# Reshaping an antibody Fv against a GIY-YIG nuclease family protein

The starting Fv covered a helix near the target's C-terminus, a neighbouring strand and part of an earlier helix. Its heavy chain (HC) lay along the C-terminal helix, and its light chain (LC) reached the other two. The target was a GIY-YIG nuclease family protein from Gammaproteobacteria, possibly a single domain of it.

Target sequence: MTRRKANQYFHVYILVSQSAESVVKVGKANNLSRTRSLARMGYAGRHDWSHIASFPMNSNHEALALESLVIAKLSNQGYKLPRMSWTNLINGKPSYADECFSCSAEHAITVANEMASLIEQHI

Starting Fv: VH: EVQLVESGGDLVKPGGSLKLSCAASGFTFKAFHMSWVRQTPDKRLEWVATIRNKGNKTYYPDTVKGRFTISRDNAKNTLYLQMSSLKSEDTAMYYCTRVFGLSLGFPGPFDYWGQGTSVTVSS VL: NIMMTQSPSSLAVSAGEKVTMNCKSSQSLFNEVLDENALAWYQQKPGQSPKLLIYWADKRHSGVPDRFTGSGSGTDFTLTISSVQTEDLAVYYCHQSLEADKITFGGGTKLEIK

Backbone model:
């Protein structure tokens, strides 16, 4: 993957926070400064988000499909954490986090790779 | 626990062929990209080949391209390296490795390594 | 190919001392897609296979003691062991994985305990 190809993709990403207990975030973005931004904002009250996987997709629709599959699978397995309120440190405003999971980074990677393979099969 | 067990290393003459195997257990093998890395007698590490989780794409350095073929059987949880046209500089310990955090198009580090199988190419 | 140069080639320290070793790449390892540097550190103890210590330049792999710290960016990277233990005797390798078909390792730094 090169810099020029990166500018042409929508990305589904998986982040991990290693503070006290493993917390995984699943999201999508069309620019990949996302990891640094989330840590600076204090997303879900955490400042140590690190990037563990990214899945470039050719369209926003495909990125939404993959993100939705990963979220649905992890939620169905019982890993979805309750909605969390947090304070955005950049703008001082309250916000919510809905896409956080209590599974390990390895499990999240496993699910994401399986869902990505399903998307490739149907495309 | 993640286990990677290599086999098939042997003493072969220059120009010969050899097929290495790696039996994987303790994780969802089909969800992960896999690699071979070798360690030469002078202790240098050299990447040899990578195969994606579905087996649909492979990568090689120029030093082995055209001579080595990486493959996998996801039903048997087994990784292979077919080596042909062997040269004395192919003498090494060959490690089976798992790729951590890899997404489509982005290589990750090698988070688990087997114990290796020894290949000696000598007249 | 991206050249990876490690220094020093070897060093010896007493238990409890701080150790710093360096890895330099011939070009930037910053991956704009991941917003991370594609640099990892491995530990190889005598008679063992390599073990991942640090990924994305400064992230500790699971189970790695916090005395191991990775730092740096771009072309210059450092592995630091804050208080060396006797079990840290090993060769340490850096590894770049910026592109899927151009993966290279440094030549290693051998750490000995006096």
């Amino acid at each position: 993957m090169t810099r020029r190809k990166a500018n042409q993709y929508f990305h589904v990403y998986i982040l991990v926070s290693q503070s006290a207990e493993s917390v995984v975030k699943v999201g999508k973005a069309n620019n990949l400064s996302r990891t640094r931004s989330l840590a600076r904002m204090g997303y879900a009250g955490r400042h140590d988000w690190s990037h563990i996987a990214s899945f470039p997709m050719n369209s926003n629709h495909e990125a939404l499909a993959l993100e939705s599959l990963v979220i649905a699978k992890l939620s169905n397995q019982g890993y979805k954490l309750p909605r969390m309120s947090w304070t955005n440190l950049i703008n001082g405003k309250p916000s919510y986090a809905d896409e956080c999971f209590s599974c390990s980074a390895e499990h999240a990677i496993t699910v994401a790779n399986e869902m990505a393979s399903l998307i490739e099969q149907h495309i | 626990e993640v286990q990677l067990v290599e086999s098939g290393g042997d003493l072969v003459k220059p120009g010969g062929s050899l097929k290495l195997s790696c039996a994987a257990s303790g994780f969802t093998f089909k969800a992960f990209h896999m690699s071979w890395v070798r360690q030469t007698p002078d202790k240098r590490l050299e990447w040899v080949a990578t195969i994606r989780n579905k087996g649909n794409k492979t990568y090689y350095p120029d030093t082995v391209k055209g001579r080595f073929t990486i493959s996998r059987d996801n039903a048997k949880n087994t990784l292979y390296l077919q080596m042909s046209s062997l040269k004395s500089e192919d003498t090494a310990m060959y490690y089976c490795t798992r790729v951590f955090g890899l997404s489509l198009g982005f290589p990750g580090p090698f988070d688990y390594w087997g114990q290796g199988t020894s290949v000696t190419v000598s007249s | 190919n991206i050249m990876m140069t490690q220094s020093p080639s070897s060093l010896a320290v007493s238990a409890g001392e701080k150790v710093t070793m360096n890895c330099k790449s011939s070009q930037s390892l910053f991956n704009e897609v991941l917003d991370e540097n594609a640099l990892a550190w491995y530990q190889q103890k005598p008679g063992q296979s390599p073990k991942l210590l640090i990924y994305w330049a400064d992230k500790r792999h699971s189970g790695v003691p916090d005395r191991f710290t990775g730092s740096g960016s771009g072309t210059d990277f450092t592995l630091t062991i804050s208080s060396v233990q006797t079990e840290d005797l090993a060769v340490y390798y850096c590894h770049q994985s910026l592109e899927a078909d151009k993966i290279t390792f440094g030549g290693g730094t051998k750490l000995e305990i006096k």

All structures and binding outcomes here were computed, not measured. Numbering runs sequentially along each chain, without an antibody numbering scheme. Each candidate was built on and compared with the parent sequence, the best design up to that point.

## 1. HC F32M

Variant HC F32M was predicted to be affinity-lowering. In CDR-H1, Phe32 had rested against target Ile109 on the C-terminal helix. Methionine is also hydrophobic, but its flexible chain may have been a poor substitute for a flat ring. The candidate had no reliable pose to confirm this and was dropped.

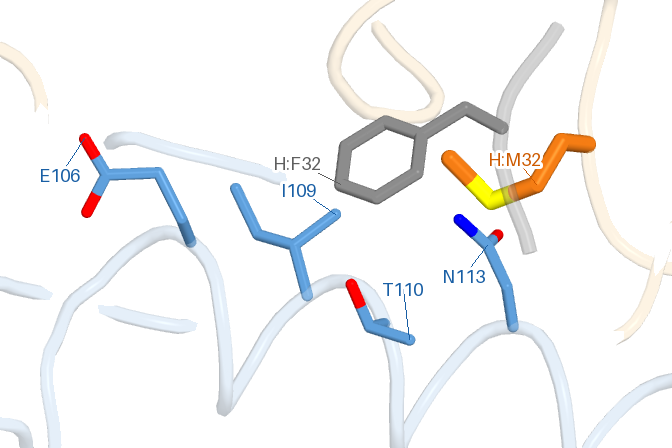
HC F32M near target Glu106, Ile109, Thr110 and Asn113, with the old side chain gray, the new one orange and target residues blue. Here and below, any dashes link polar atoms that lie close in one sampled model; the text counts only contacts that most of the models share.

## 2. HC F106L

With HC F106L, modelled affinity held about steady. Phe106 in CDR-H3 had made no lasting target contact. Leucine only grazed target Arg3, and HC Phe100 lost its packing against target Ile109. The ring apparently contributed little in this setting, and the parent sequence stayed.

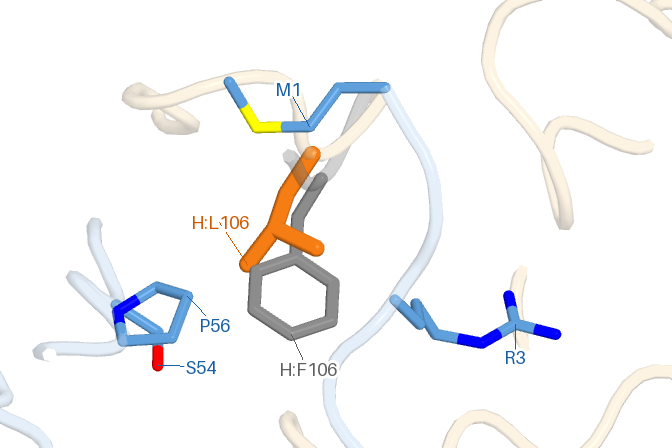
HC F106L with target Met1, Arg3, Ser54 and Pro56.

## 3. HC F32Y

For HC F32Y, binding was expected to decrease relative to the parent sequence. Tyrosine kept the ring that had met target Ile109 but added a hydroxyl, and the model could not place this candidate reliably. Together with methionine, it suggested a site sensitive to both shape and polarity. Phenylalanine was retained.

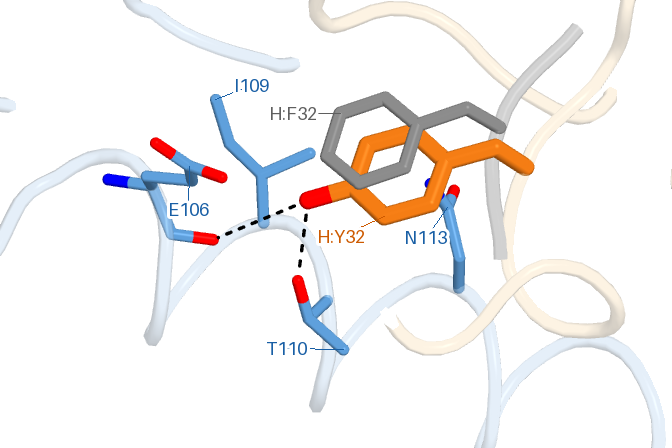
HC F32Y beside target Glu106, Ile109, Thr110 and Asn113.

## 4. HC F32P and LC E32T

Introducing HC F32P with LC E32T sharply decreased predicted affinity. Proline removed the ring on target Ile109 and could have distorted CDR-H1. Threonine replaced a CDR-L1 glutamate that had only brushed target Arg3 and Leu32. No trustworthy pose emerged, the two effects could not be separated, and neither swap was kept.

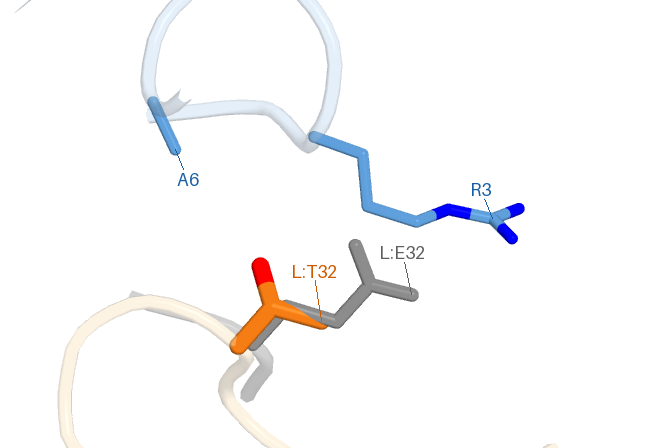
LC E32T with target Arg3 and Ala6, the variant laid onto the earlier design's pose.

## 5. LC R60N

Variant LC R60N was predicted to be roughly affinity-preserving. Arg60 in CDR-L2 had made only glancing contact with target Gln18, and asparagine made no steady contact. Neither the charge nor the reach of this peripheral residue seemed to matter much. The parent sequence stayed.

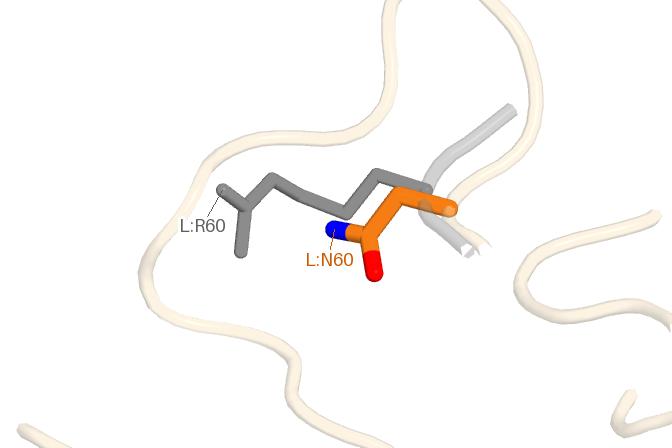
LC R60N, with no target residue close enough to draw.

## 6. HC A31P

When the binder carried HC A31P, its computed affinity fell. Ala31 in CDR-H1 had packed against target Thr110 and hydrogen-bonded through its backbone to target Asn113. Proline restricts the backbone and lacks an amide hydrogen, so it may have disturbed that fit. The pose was too uncertain to tell, and the swap was dropped.

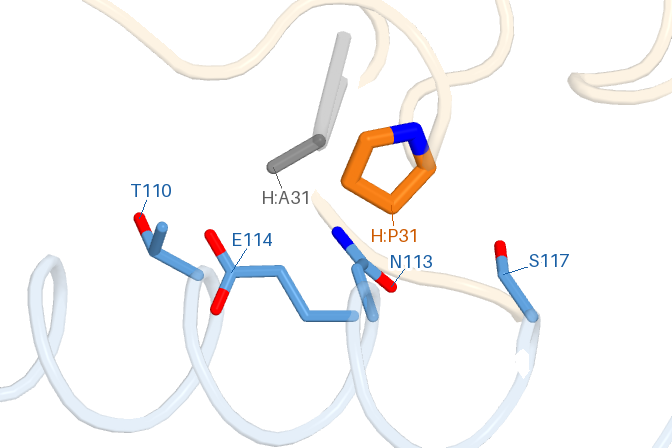
HC A31P near target Thr110, Asn113, Glu114 and Ser117.

## 7. HC K54Y

With HC K54Y, binding was expected to weaken. Lys54 in CDR-H2 had lain against target Ser117 and formed a salt bridge with target Glu120. Tyrosine cannot supply that positive charge, a plausible cause, although the candidate gave no dependable pose. Lysine stayed.

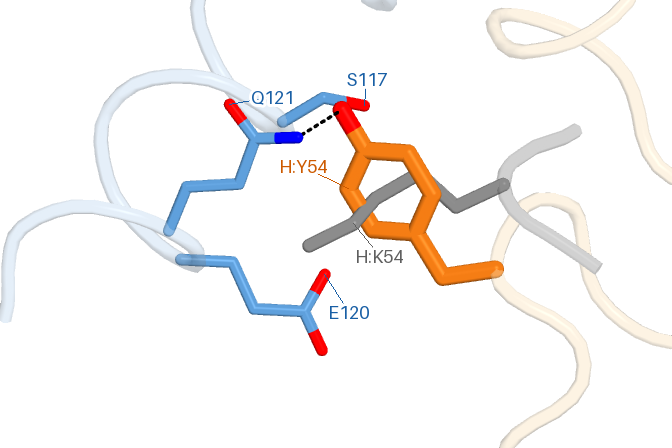
HC K54Y beside target Ser117, Glu120 and Gln121.

## 8. HC L104E

Introducing HC L104E increased predicted affinity. Leu104 in CDR-H3 had only skimmed target Ser54, Phe55 and Pro56, whereas glutamate packed against Pro56. HC Ser103 gained a hydrogen bond to target His51, while LC Val33 gained packing on target Tyr9 and a backbone hydrogen bond with target Ser33.

Glutamate formed no salt bridge, so the benefit may have come from these wider adjustments. This candidate became the parent sequence.

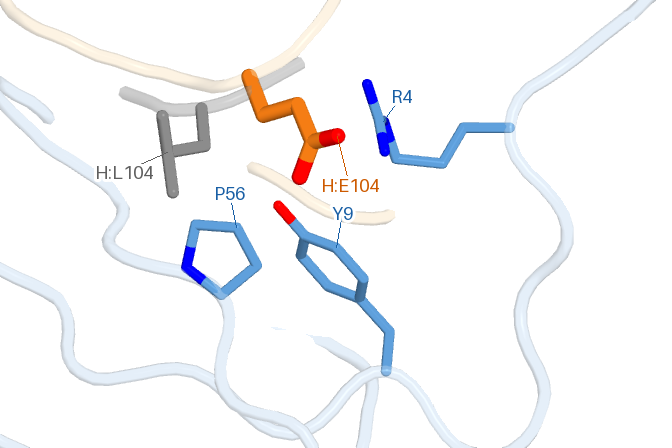
HC L104E with target Arg4, Tyr9 and Pro56, the old binder laid onto the new pose.

## 9. HC G105L and HC G108L

The variant combining HC G105L and HC G108L was predicted to be strongly affinity-enhancing. Neither CDR-H3 glycine had held a target contact. Leu105 now packed against target Met1, and Leu108 lightly touched target Ile52. HC Phe106 settled on target His51, and LC Glu32 on target Thr2. HC Ser103 traded hydrogen bonds to His51 and the Ser54 backbone for one to the Ser54 side chain, and LC Val33 left target Tyr9.

The leucines probably added hydrophobic surface and limited the loop's flexibility, though neither was tested alone. Both entered the parent sequence.

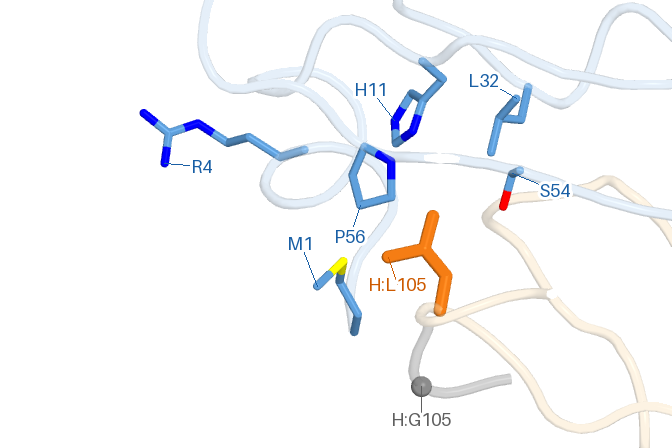
HC G105L among target Met1, Arg4, His11, Leu32, Ser54 and Pro56.

## 10. LC H61R

Under LC H61R, modelled affinity fell. His61 in CDR-L2 had scarcely reached target Gln18. Arginine instead packed against target Glu106 without forming a salt bridge, while LC Asp58 lost its bridge to target Arg36. The new contact apparently did not repay the disturbance, and histidine was retained.

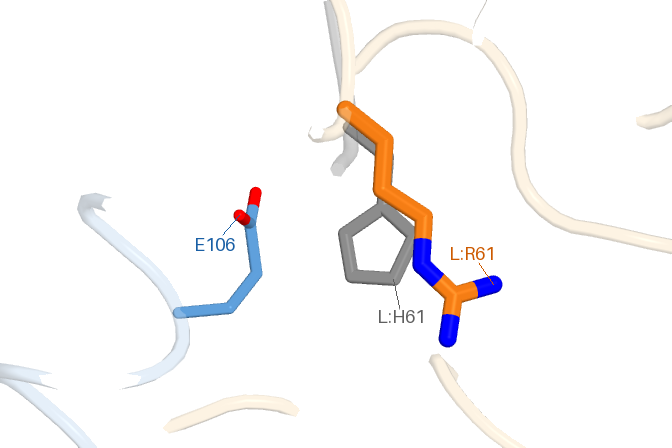
LC H61R with target Glu106, the old binder laid onto the new pose.

## 11. LC K59Q

For LC K59Q, binding was expected to drop steeply. Lys59 in CDR-L2 had packed against target Ser50, close to the like charge of target Arg36. Glutamine removed that apparent repulsion and hydrogen-bonded to the target His51 backbone, but the pose shifted.

HC Arg52 gained a salt bridge with target Glu120, HC Asn53 lost its hydrogen bond to target Asn113, and CDR-H1 rearranged its helix contacts. These exchanges did not clearly explain so large a loss. Lysine stayed.

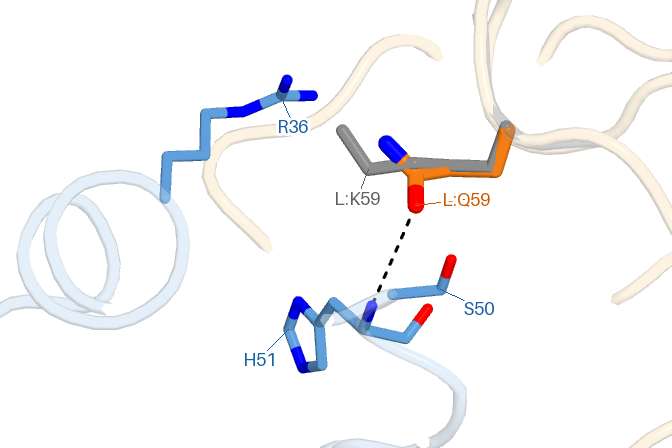
LC K59Q near target Arg36, Ser50 and His51, the old binder laid onto the new pose.

## 12. HC F106Y

Introducing HC F106Y raised predicted affinity. Phe106 by then rested on target His51. Tyrosine kept that contact, added packing on target Ser54 and hydrogen-bonded to the target Ala53 backbone. HC Leu105 also reached target His11, although LC Asp58 and Ser62 lost their bonds to target Arg36 and Gln18, respectively.

Leucine had made little difference before this position engaged the strand. Now a hydroxyl-bearing ring seemed to suit the strand's polar backbone, and the swap joined the parent sequence.

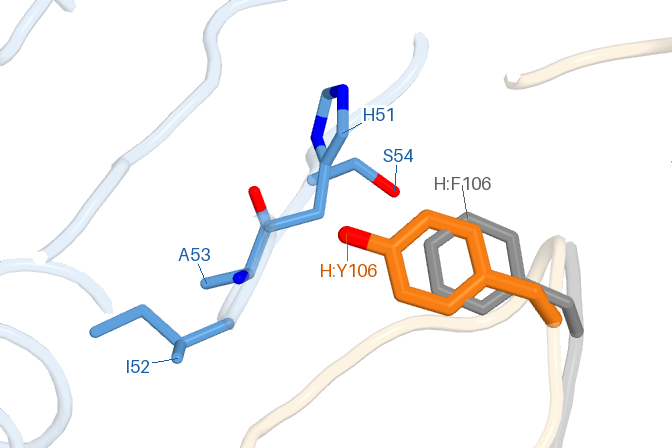
HC F106Y along target His51, Ile52, Ala53 and Ser54.

## 13. HC F100E and LC W56H

The variant pairing HC F100E with LC W56H was predicted to be strongly affinity-lowering. Phe100 in CDR-H3 had packed against target Ile52 and Ala105, a nonpolar patch ill suited to a carboxylate. Trp56 in CDR-L2 had hydrogen-bonded to the target His51 backbone, which the smaller histidine might not reach. Either swap could have been responsible, no reliable pose was found, and both were dropped.

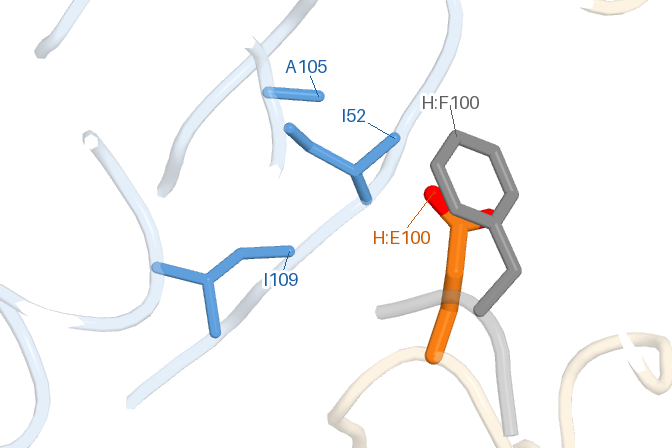
HC F100E with target Ile52, Ala105 and Ile109, the variant laid onto the earlier design's pose.

## 14. LC N31D

When the binder carried LC N31D, its computed affinity declined. Asn31 in CDR-L1 had no steady contact, whereas aspartate packed against target Arg3 and formed a salt bridge with it. However, neighbouring LC Glu32 lost its packing on target Thr2 and its backbone-mediated hydrogen bonds with Arg3. That loss seemingly outweighed the bridge and the other new contacts, including HC Leu105 on target Ala6. The swap was not kept.

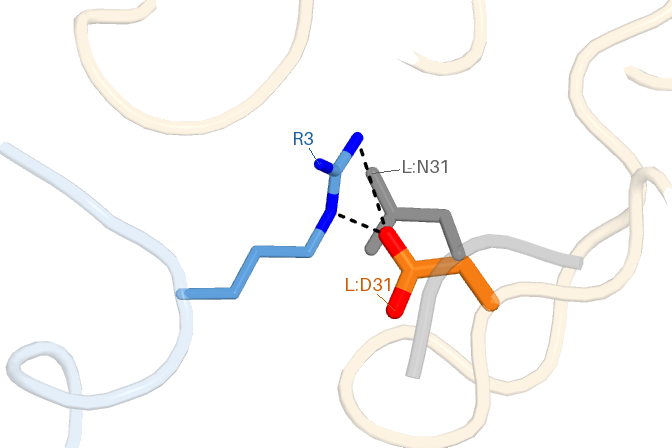
LC N31D beside target Arg3.

## 15. LC D35Y

With LC D35Y, binding was expected to decrease markedly. Asp35 in CDR-L1 had formed a salt bridge with target Arg3, packed against target Ser33 and hydrogen-bonded through its backbone to target Arg36. Tyrosine packed against target Asn31, Leu32 and Ser33 but made neither polar link.

CDR-L2 gained bonds to target Arg36 and Trp49, while CDR-H3 lost contacts with target His11, Ala53 and Ala105. A small acid appeared to suit this basic patch better than a bulky ring, and aspartate stayed.

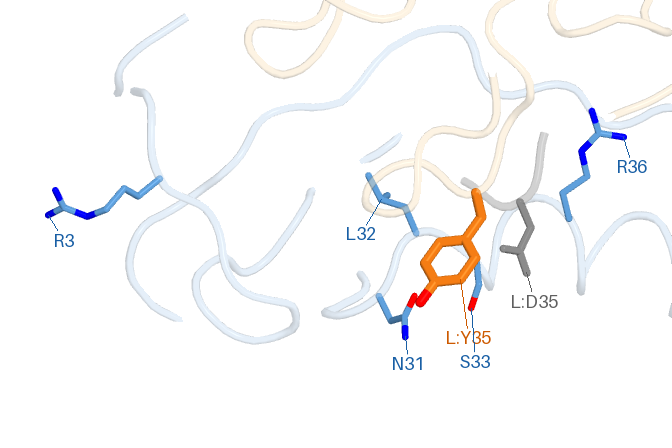
LC D35Y among target Arg3, Asn31, Leu32, Ser33 and Arg36.

## The resulting design and the target's preferences

The best design was candidate 12, carrying HC L104E, G105L, F106Y and G108L, all in CDR-H3. It had a confidently modelled interface and was predicted to bind far better than the starting Fv.

Final Fv: VH: EVQLVESGGDLVKPGGSLKLSCAASGFTFKAFHMSWVRQTPDKRLEWVATIRNKGNKTYYPDTVKGRFTISRDNAKNTLYLQMSSLKSEDTAMYYCTRVFGLSELYPLPFDYWGQGTSVTVSS VL: NIMMTQSPSSLAVSAGEKVTMNCKSSQSLFNEVLDENALAWYQQKPGQSPKLLIYWADKRHSGVPDRFTGSGSGTDFTLTISSVQTEDLAVYYCHQSLEADKITFGGGTKLEIK

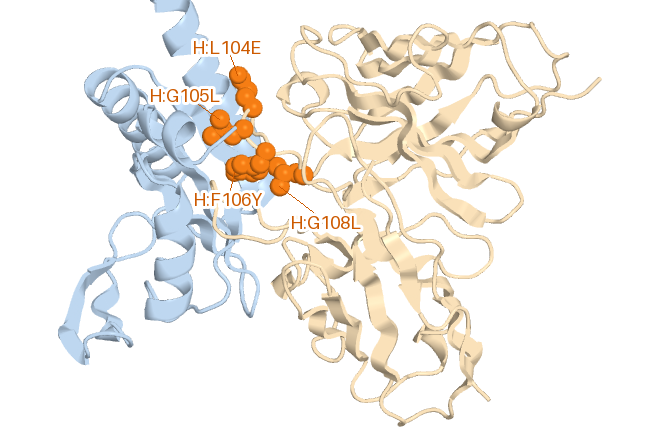
The whole final complex, with the target pale blue, the binder pale orange and side chains that differ from the start as orange spheres.

Along the target's C-terminal helix, the predictions favored phenylalanine at HC 32 against Ile109, alanine over proline at HC 31, and lysine at HC 54 opposite Glu120. HC Arg98 supplied another salt bridge, to target Glu106.

At the strand, they favored glutamate at HC 104, the leucine pair at HC 105 and 108, and tyrosine at HC 106. HC Leu102 paired with the backbone of target Ile52 and Ser54, while HC Phe100 and LC Trp56, tested only together, provided nonpolar packing and a hydrogen bond, respectively. Near target Arg3 and Arg36, the predictions favored the existing acidic CDR-L1, particularly Asp35, and lysine at LC 59 despite the nearby positive charge.

They argued against proline in CDR-H1, aromatic replacements for salt-bridging residues, and added charges at LC 31 or 61, where new contacts came at the expense of established ones.